# Notebook: an antibody Fv on the edge of a pentapeptide repeat protein

The surface to be covered lies at the start of the target chain, where a short loop runs into the first strands of the fold. The target is a pentapeptide repeat-containing protein from an uncultured Cetobacterium species. The binder is an antibody Fv, a VH paired with a VL. All structures and outcomes below come from computation; nothing here has been measured at the bench.

Target sequence: MYIGIEIFDKEIKKETYIEKNIIQSYFENCKFIEVNFIDCIFEDIIFENSTINLTKFNGCKFDNVKFKNCEIVGVNFSELSKFILDFSLEGTLIKYCTFIKLDLKKLKFIRNIIEETSFEECNMKEIIMENNKFKEVYFKNCDMRKGNFKDCSNLQVNPLNNNLKNAIFSLDSGILILKELGIKIEN

Starting design: VH: DVQLVESGGGLVQPGGSRKLSCSASGFTFDEYQMHWVRQAPEKGLEWVAYIESFSGVAYYADTVKGRFTISRDDPKNTLFLQMTSLRSEDTAMYYCVRVQLGGSDGDTYFWGQGTTLTVSS VL: DIVMTQATSSVPVTPGESVSISCRSSKSVERPFGDNRLYWFLQRPGQSPQLLIYRASNRASGVPDRFSGSGSGTAFTLTISRLEAEDVGVYYCMQGAGVPRTFGAGTKLELK

The predicted pose of the binder on its target:
Amino acid sequence: MYIGIEIFDKEIKKETYIEKNIIQSYFENCKFIEVNFIDCIFEDIIFENSTINLTKFNGCKFDNVKFKNCEIVGVNFSELSKFILDFSLEGTLIKYCTFIKLDLKKLKFIRNIIEETSFEECNMKEIIMENNKFKEVYFKNCDMRKGNFKDCSNLQVNPLNNNLKNAIFSLDSGILILKELGIKIEN
Amino acid sequence: DVQLVESGGGLVQPGGSRKLSCSASGFTFDEYQMHWVRQAPEKGLEWVAYIESFSGVAYYADTVKGRFTISRDDPKNTLFLQMTSLRSEDTAMYYCVRVQLGGSDGDTYFWGQGTTLTVSS
Amino acid sequence: DIVMTQATSSVPVTPGESVSISCRSSKSVERPFGDNRLYWFLQRPGQSPQLLIYRASNRASGVPDRFSGSGSGTAFTLTISRLEAEDVGVYYCMQGAGVPRTFGAGTKLELK
Repeated sequence: MYIGIEIFDKEIKKETYIEKNIIQSYFENCKFIEVNFIDCIFEDIIFENSTINLTKFNGCKFDNVKFKNCEIVGVNFSELSKFILDFSLEGTLIKYCTFIKLDLKKLKFIRNIIEETSFEECNMKEIIMENNKFKEVYFKNCDMRKGNFKDCSNLQVNPLNNNLKNAIFSLDSGILILKELGIKIEN
Repeated sequence: DVQLVESGGGLVQPGGSRKLSCSASGFTFDEYQMHWVRQAPEKGLEWVAYIESFSGVAYYADTVKGRFTISRDDPKNTLFLQMTSLRSEDTAMYYCVRVQLGGSDGDTYFWGQGTTLTVSS
Repeated sequence: DIVMTQATSSVPVTPGESVSISCRSSKSVERPFGDNRLYWFLQRPGQSPQLLIYRASNRASGVPDRFSGSGSGTAFTLTISRLEAEDVGVYYCMQGAGVPRTFGAGTKLELK
């Protein structure tokens, strides 16, 4: 059990960590490159100004994990344990990532840049996804009811295969949703 | 019982090298942040370095950066301080300190008895 | 580096009195979890230091309740009520918010 770990300005590369419990810990300006976490527990963690690149979290539990001003590239979040999954993304680049069959209800993903990333079969009820910029992001068979997607740009969601009931969108996003239905919009 | 026993001090000439050791027992060594703190004769405490339990990353005081290397051998429950280019101002009692932040008993700092290094011609 | 300043180097004391020791930091010692990483240590004559107060105001295990810490941000105080003769020694503050860790110069309590 690792309590109160604080790491600043370091690169951790090609390391494997098995069944490690990391609690109340802070990582600032760190680079995790090709790191393999297996069945680890992350509880009360802040990653700030850090890079998470091609890193695996197989069977890991996230309990109150915050990513602030980070870059997360090539991470398959679907490998996370589904029993405890509580994290937030703020001011973060998320690119080449995958979210499949995850319970993301009420989580906060705000002010992010999300690129070439997919959300498939996720519970996104009441998710807070304000002020995100999207590029080549796909939502497939997700429950997005009562989600807050206000002030997003380039948010393309197909309403035929995602449940959008009572979700909040800005006008520009609403137009994109109509276009997914095959509606042509002219002034 | 928790024990930290420092060794490896003694008399060294300026410009010389020395490796201090701290032998730990009575606890799970690889879970703790480990520090070296020194105290020159009749002076205050000066933090020297620490090494994290996770990943083994290390940090140094500006006064020793580039000359001292902290390391740990977790299988052997041993903390090290490799010192090079020693100066008279490095003369001090060197303490091994076990640190945990945020455990069930709150933060803990457990100090060894120290080992004395004297740098003199 | 965060500079820790203990303005008073020595305080003559009498058992039974209350004494306060000040410590100031050149930068805030608050960390992202909202706690102040300010620590008080006592070094009695001929002994290794011992932790008295962690995170500004929490007594370490086994420390008598006559020791208390207060303050936040950059200004901190250790207070000893009903001082006992065994409380003499040198008191150091230390910040654990940044690297490098830094100590104040110490405040010595001496019996009159």

Residues are numbered sequentially along each chain shown, not by an antibody scheme.

The target's covered patch mixes greasy and charged side chains. I5, I7, F8, I12 and Y17 offer apolar surface, while E6, E11 and E15 carry negative charge and K10 positive. The loop from M1 to I5 and the loop residue Q24 border it. In the starting design, VH lays its second CDR loop over much of this patch and brings its third to G4. VL places R37 and R101 in salt bridges with target E6. Each round makes one swap in the working design, which changes only when a swap is carried forward.

## 1. VH F54Q

The first swap is at the tip of CDR-H2. VH F54 is a large aromatic residue resting against target Y2, I5, Y17 and I22, a largely greasy set of neighbors. F54Q replaces the ring with a polar amide.

Predicted affinity decreases sharply, and the working design stays as it was. The model cannot settle how the variant sits on the target, so no new contacts can be read for Q54. The likely reason is polarity: glutamine is a poor match for neighbors that favor an apolar side chain.

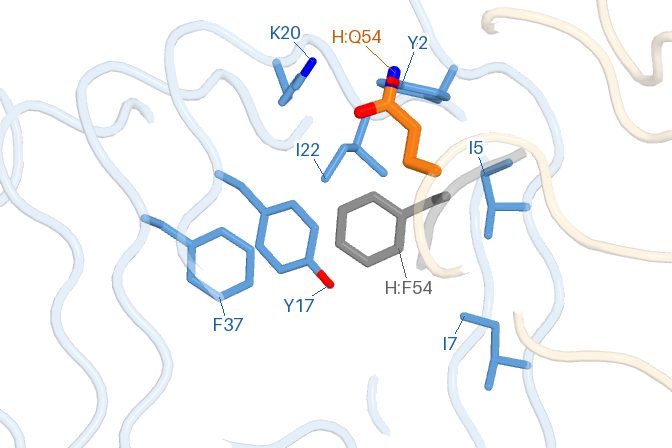
VH F54Q laid onto the earlier design's pose, with the old side chain in gray, the new one in orange and target residues Y2, I5, I7, Y17, K20, I22 and F37 in blue. The close-ups each come from a single predicted structure, whose polar contacts are dashed; the text goes by what most predictions agree on, which may be fewer bonds.

## 2. VH Y59T

VH Y59, near the end of CDR-H2, lies against target F8 and K10, and its side chain hydrogen-bonds to the backbone of F8. Y59T keeps a hydroxyl group but removes the aromatic ring and much of the size.

The swap is predicted to be severely damaging, and it is not carried forward. T59 makes no lasting contact with the target. VH Q33 gains a hydrogen bond to the backbone of G4, but VH E31 loses its packing on M1 and VL F33 its packing on I46. Threonine is probably too small to replace what tyrosine supplies here.

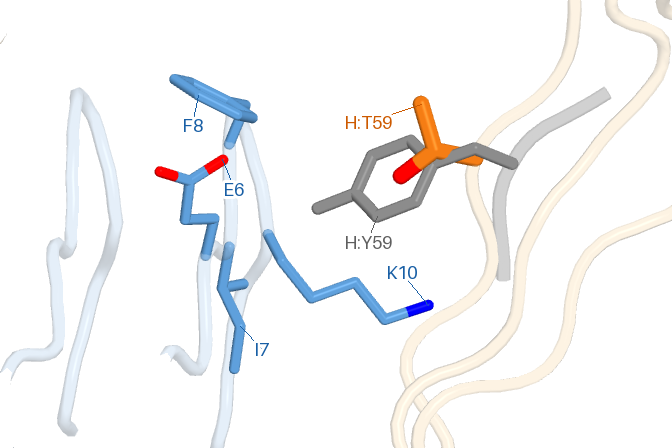
Close-up of VH Y59T with target residues E6, I7, F8 and K10.

## 3. VH V57F

VH V57, also in CDR-H2, packs on target I7 and K10. V57F puts a bulky aromatic ring in place of a small branched side chain.

This one is predicted to be advantageous, and F57 enters the working design. F57 keeps both contacts and adds I12. Elsewhere, VH E52 now packs on E6 and VL F33 on K66, while VL R31 no longer packs on F8. The larger apolar side chain may help by covering more of the strand surface, though the shifts around it could also contribute.

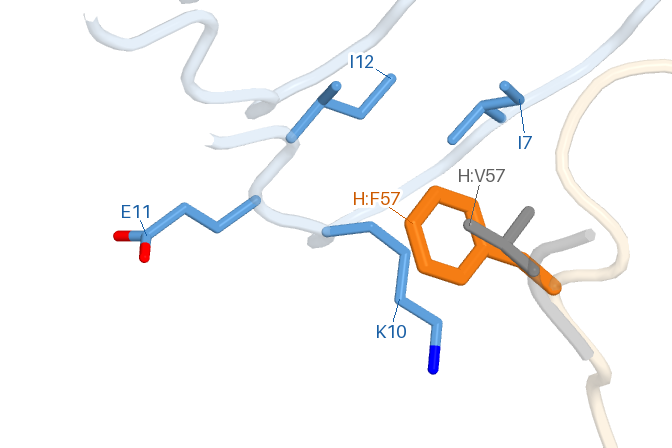
Close-up of VH V57F with target residues I7, K10, E11 and I12.

## 4. VH Y59V

The position from round 2 returns, now beside F57. In the working design VH Y59 packs on target I7, F8 and K10 and still hydrogen-bonds through its side chain to the backbone of F8. Y59V offers a small apolar side chain with no hydroxyl.

Again predicted affinity falls by a large margin, and Y59 stays. V59 has no durable contact with the target. F57 picks up F8 but loses I12, and VH E52 and L101 both lose their packing on E6. Valine, like threonine, lacks tyrosine's size and ring, which is the simplest reading of both results.

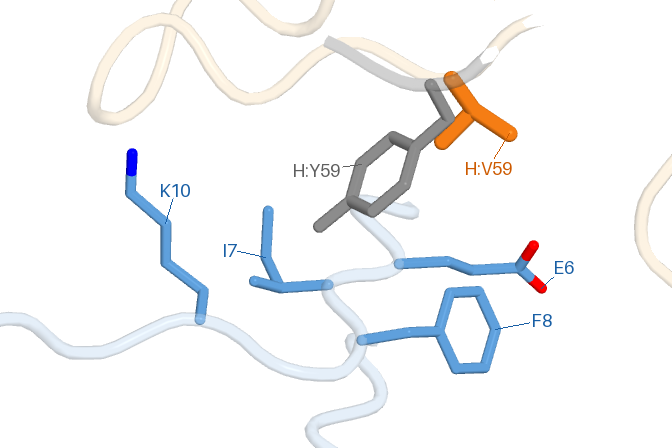
Close-up of VH Y59V with target residues E6, I7, F8 and K10.

## 5. VL R101M

Attention moves to the light chain. VL R101, in CDR-L3, forms a salt bridge with target E6. R101M substitutes a long but uncharged side chain.

Predicted affinity decreases, and the working design keeps R101. M101 finds no stable partner on the target. VL R31 also swings its salt bridge from E6 to E28 and packs on F8, while VH E52 loses E6 and VH L101 loses its packing on G4. Losing a positive charge opposite a glutamate is a likely cause.

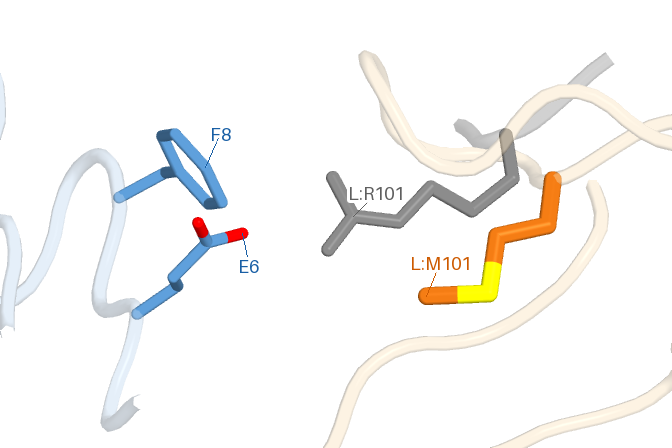
Close-up of VL R101M with target residues E6 and F8.

## 6. VH F54L

Back at the CDR-H2 tip, VH F54 in the working design touches target Y2, I5, Y17, K20 and I22. F54L trades the aromatic ring for a smaller, flexible aliphatic side chain.

The swap is predicted to be advantageous and is carried forward. L54 holds on to Y2, Y17, K20 and I22 but gives up I5, and VH L101 loses its packing on G4. The contact list shrinks, so it does not explain the gain. What can be said is that leucine preserves the apolar character that glutamine lacked.

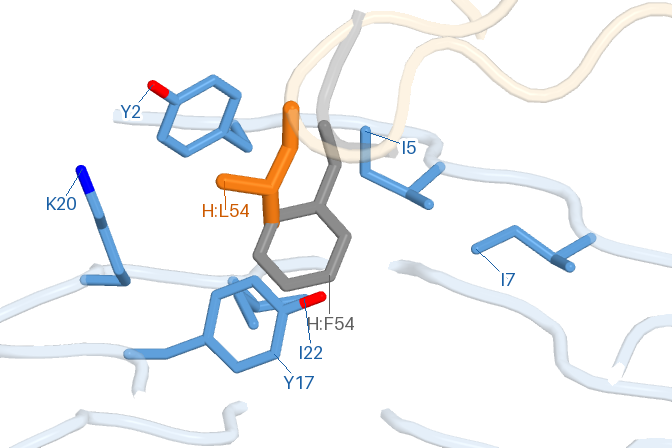
Close-up of VH F54L with target residues Y2, I5, I7, Y17, K20 and I22.

## 7. VH S55R

Next to L54, VH S55 is small and polar, with only a marginal contact to target I7. S55R introduces a long, positively charged side chain.

Predicted affinity increases, and R55 joins the working design. R55 packs on E15 and forms a salt bridge with it. L54 gains I5 and I7 but loses K20, and VH E31 gives up both its hydrogen bond to the backbone of M1 and its packing there. Pairing opposite charges at E15 probably accounts for at least part of the benefit.

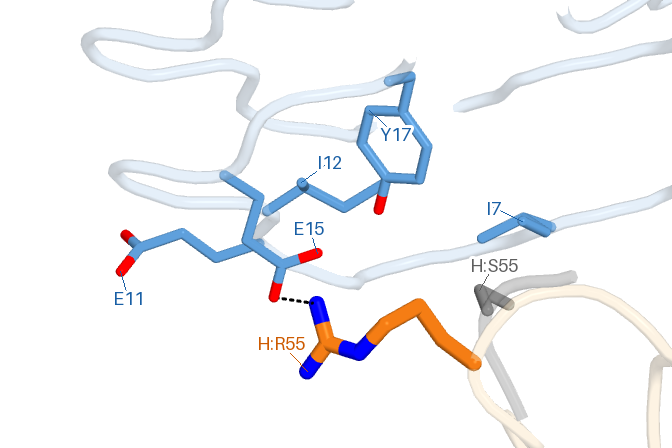
Close-up of VH S55R with target residues I7, E11, I12, E15 and Y17.

## 8. VH F57S

VH F57 packs on target I7, K10 and I12. F57S cuts it back to a small polar residue, now in the company of L54 and R55.

The swap is predicted to be tolerated, with no clear change, so F57 remains. S57 still touches I7 and K10 but not I12. VH E31 regains its contacts with M1 and L54 regains K20, while L54 loses I7 and R55 loses its packing on E15. The large ring is therefore not strictly required in this setting, and the gains elsewhere may offset what it gave.

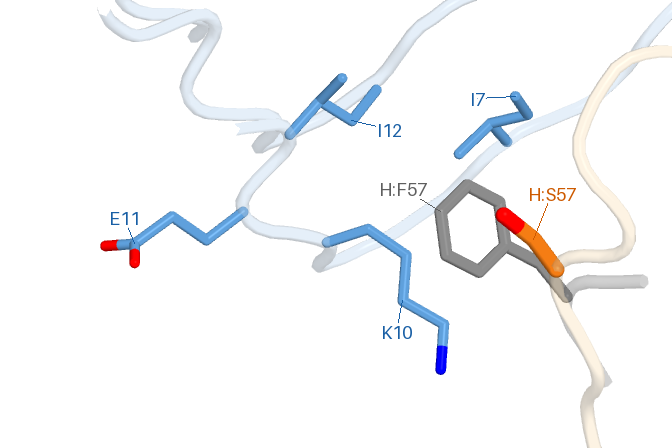
Close-up of VH F57S with target residues I7, K10, E11 and I12.

## 9. VH S53L

VH S53, in CDR-H2, only grazes target Y2 and I5. S53L adds a greasy side chain beside them.

Predicted affinity decreases, and S53 is kept. L53 does pack on Y2 and I5, and VH E52 gains contact with I7. The contacts look richer, so they offer no explanation for the loss.

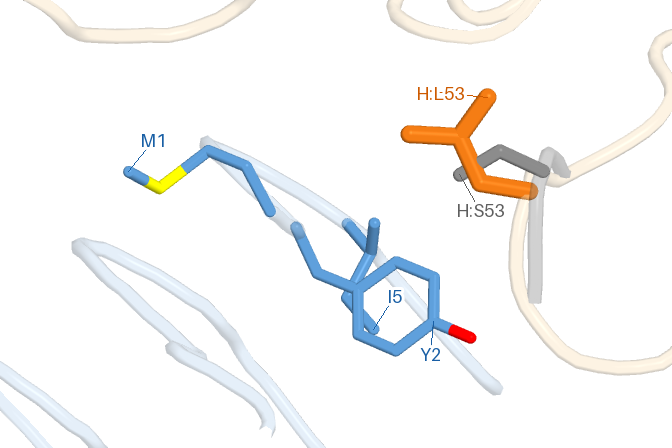
Close-up of VH S53L with target residues M1, Y2 and I5.

## 10. VH G102P

In CDR-H3, VH G102 sits lightly near target I3 and Q24. Its neighbor G103 hydrogen-bonds to Q24 through its own backbone. G102P replaces the most flexible residue with the most rigid.

The swap is predicted to be highly damaging, and the working design is unchanged. P102 packs on I3 and Q24, VH E52 gains I7 and VL P32 gains Y26, yet the G103 bond to Q24 disappears. Proline probably restricts the loop in a way that costs this backbone contact.

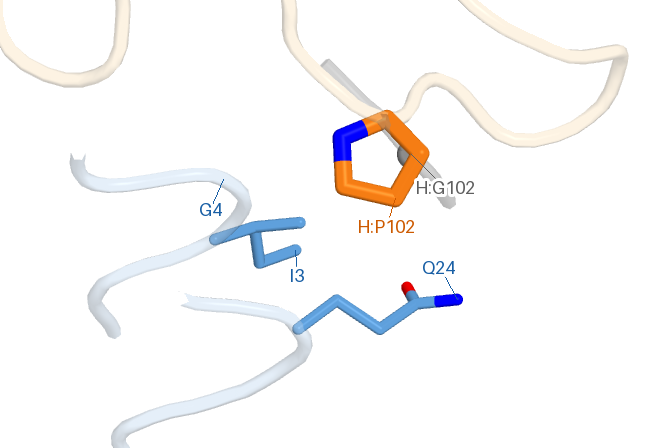
Close-up of VH G102P with target residues I3, G4 and Q24.

## 11. VH L101M

One residue earlier, VH L101 pairs backbone to backbone with target G4 and packs on E6. L101M exchanges one apolar side chain for another of similar size.

The outcome is neutral: the swap is predicted to be tolerated, and L101 stays. M101 keeps the backbone pairing and the E6 contact and adds packing on G4. VH Q33 gains a hydrogen bond to E6, VL P32 packs on Y26, and VH E52 now lies close to the like charge of E6. Similar size and polarity plausibly explain the small effect.

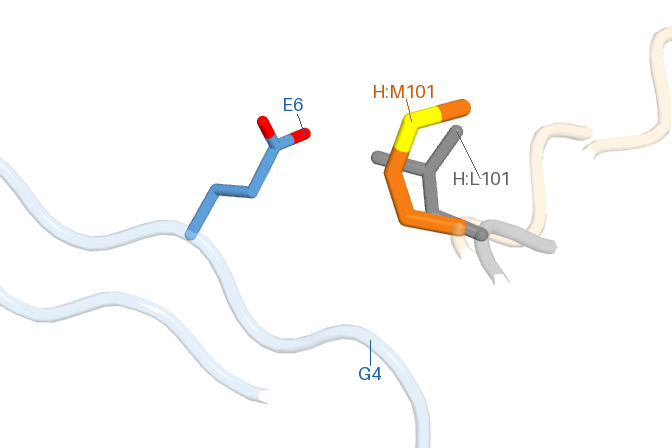
Close-up of VH L101M with target residues G4 and E6.

## 12. VL G98L

VL G98, in CDR-L3, comes only lightly near target F8. G98L adds a sizeable apolar side chain.

Predicted affinity decreases, and G98 is retained. L98 gains little, with slight contacts to F8 and E28. Nothing in the contacts accounts for the drop.

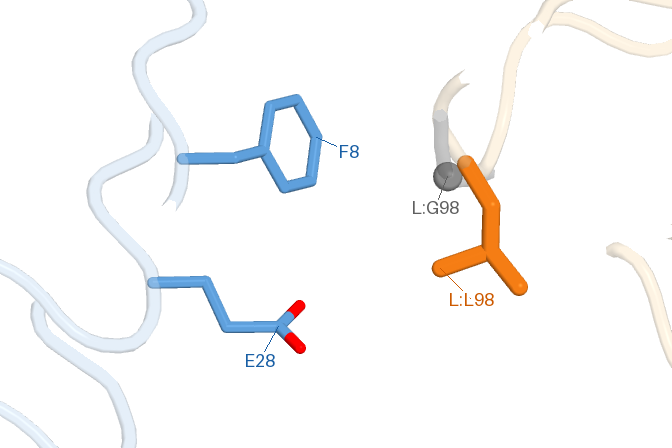
Close-up of VL G98L with target residues F8 and E28.

## 13. VH R55G

VH R55 packs on target E15 and holds a salt bridge with it. R55G removes the side chain altogether.

The swap is predicted to be damaging, so R55 stays. G55 has no lasting target contact. VH E31 recovers its hydrogen bond to the backbone of M1 and L54 gains I22 but loses I7. Together with round 7, this supports the view that a positive charge facing E15 is useful.

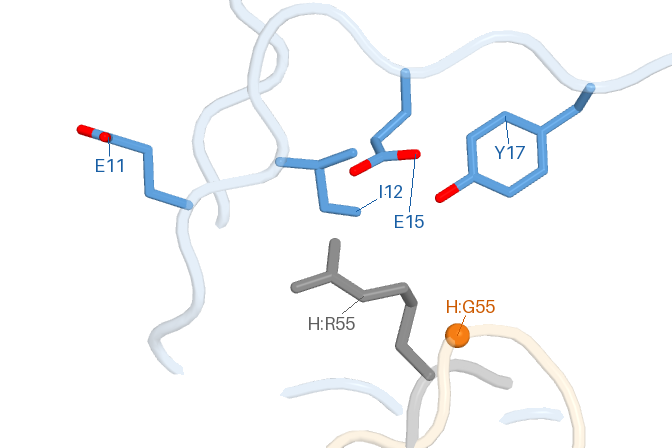
Close-up of VH R55G with target residues E11, I12, E15 and Y17.

## 14. VH E31I

VH E31, in CDR-H1, has only a faint contact with target M1 in the working design. E31I replaces its negative charge with an apolar branched side chain.

Predicted affinity holds about level, and E31 is kept. I31 remains at the margin, lightly near M1 and Y2. VH Q100 gains packing on I3, while L54 loses I7. A residue with so little contact probably has little to lose.

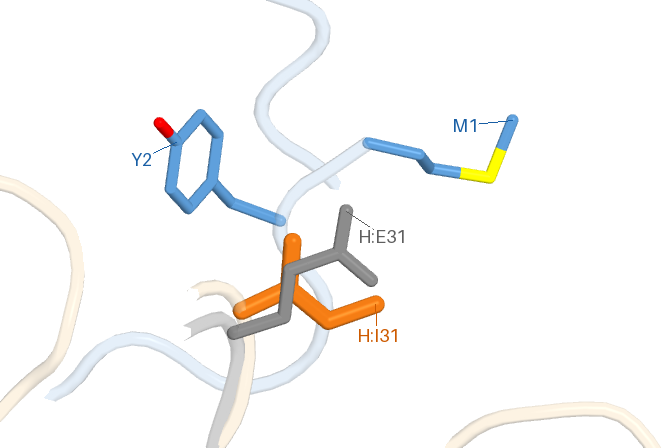
Close-up of VH E31I with target residues M1 and Y2.

## 15. VH F57I

VH F57 again packs on target I7, K10 and I12. F57I keeps the apolar character but drops the ring.

Here predicted affinity decreases, and F57 stays. I57 retains I7 and K10 and loses I12, which R55 now touches. VH Q33 gains a hydrogen bond to the backbone of G4. VH E52 reaches I7 but loses its packing on I5 and E6 and its hydrogen bond to the backbone of E6. Since serine also lost I12 without a clear penalty, the disturbance around E52 is a more plausible cause than the missing I12 contact.

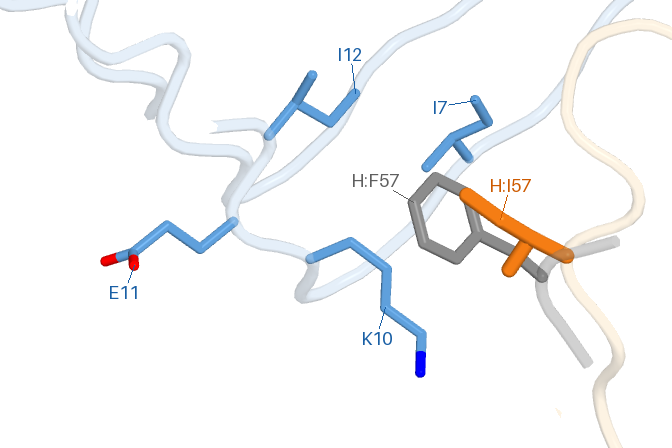
Close-up of VH F57I with target residues I7, K10, E11 and I12.

## 16. VL R37K

VL R37, in CDR-L1, forms a salt bridge with target E6. R37K changes the shape of the side chain but not its positive charge.

The swap is predicted to be tolerated, with no meaningful shift, and R37 remains. K37 keeps the salt bridge, and VH L101 gains packing on G4. Conserved charge is the likely reason.

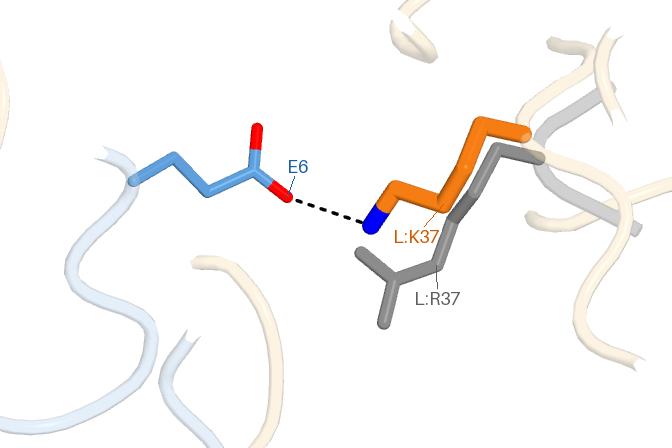
Close-up of VL R37K with target residue E6.

## 17. VH G102A

VH G102 still rests lightly near target I3 and Q24, beside the G103 backbone bond to Q24. G102A adds just one methyl group.

Predicted affinity decreases, and G102 is kept. A102 packs on Q24, VH E52 gains I7, VH Q100 hydrogen-bonds to the backbone of I3 and VH L101 packs on G4. But L54 loses I7, and the G103 bond to Q24 is lost, as it was with proline. That shared loss is the likeliest common thread.

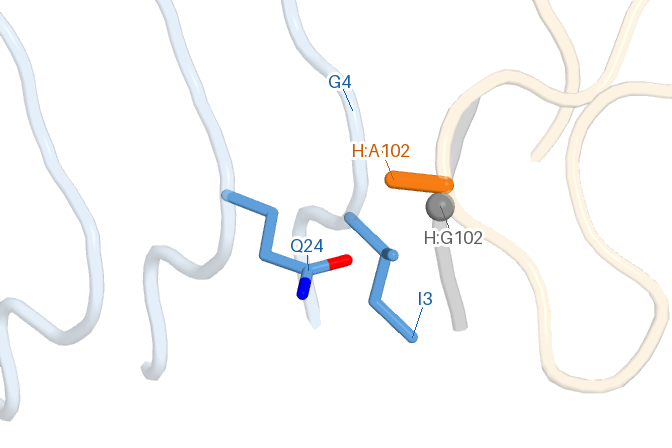
Close-up of VH G102A with target residues I3, G4 and Q24.

## The final design

The best design is the working design after round 7, with V57F, F54L and S55R in VH and no changes in VL. It is predicted to bind far better than the start.

Final design: VH: DVQLVESGGGLVQPGGSRKLSCSASGFTFDEYQMHWVRQAPEKGLEWVAYIESLRGFAYYADTVKGRFTISRDDPKNTLFLQMTSLRSEDTAMYYCVRVQLGGSDGDTYFWGQGTTLTVSS VL: DIVMTQATSSVPVTPGESVSISCRSSKSVERPFGDNRLYWFLQRPGQSPQLLIYRASNRASGVPDRFSGSGSGTAFTLTISRLEAEDVGVYYCMQGAGVPRTFGAGTKLELK

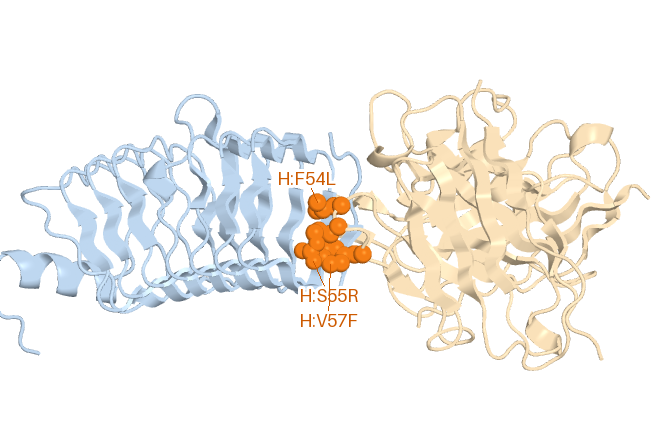
The whole final complex, with the target in pale blue, the binder in pale orange and the side chains that differ from the start as orange spheres.

## What this target wants from a binder

The predictions favor a CDR-H2 that matches the patch's mixed character. At VH 54 they favor an apolar side chain, leucine over phenylalanine, and strongly disfavor glutamine. At VH 55 they favor arginine, which can pair with target E15; serine and glycine both rank lower. VH Y59 looks hardest to replace, since threonine and valine both fail badly and both lose its contacts with F8 and K10.

VH 57 calls for caution. Phenylalanine beats valine in the earlier setting and isoleucine in the later one, yet serine does about as well, so no simple rule about size or greasiness holds.

Target E6 draws positive charge from VL. Removing it at R101 is predicted to hurt, while lysine serves about as well as arginine at R37. In CDR-H3, the predictions favor glycine at VH 102, where even alanine costs the neighboring backbone bond to Q24; VH 101 accepts leucine or methionine.

Finally, extra bulk is no safe bet. Leucine at VH 53 or VL 98 is predicted to weaken binding, even where it adds contacts. VH 31, at the margin, tolerates a change from charged to apolar.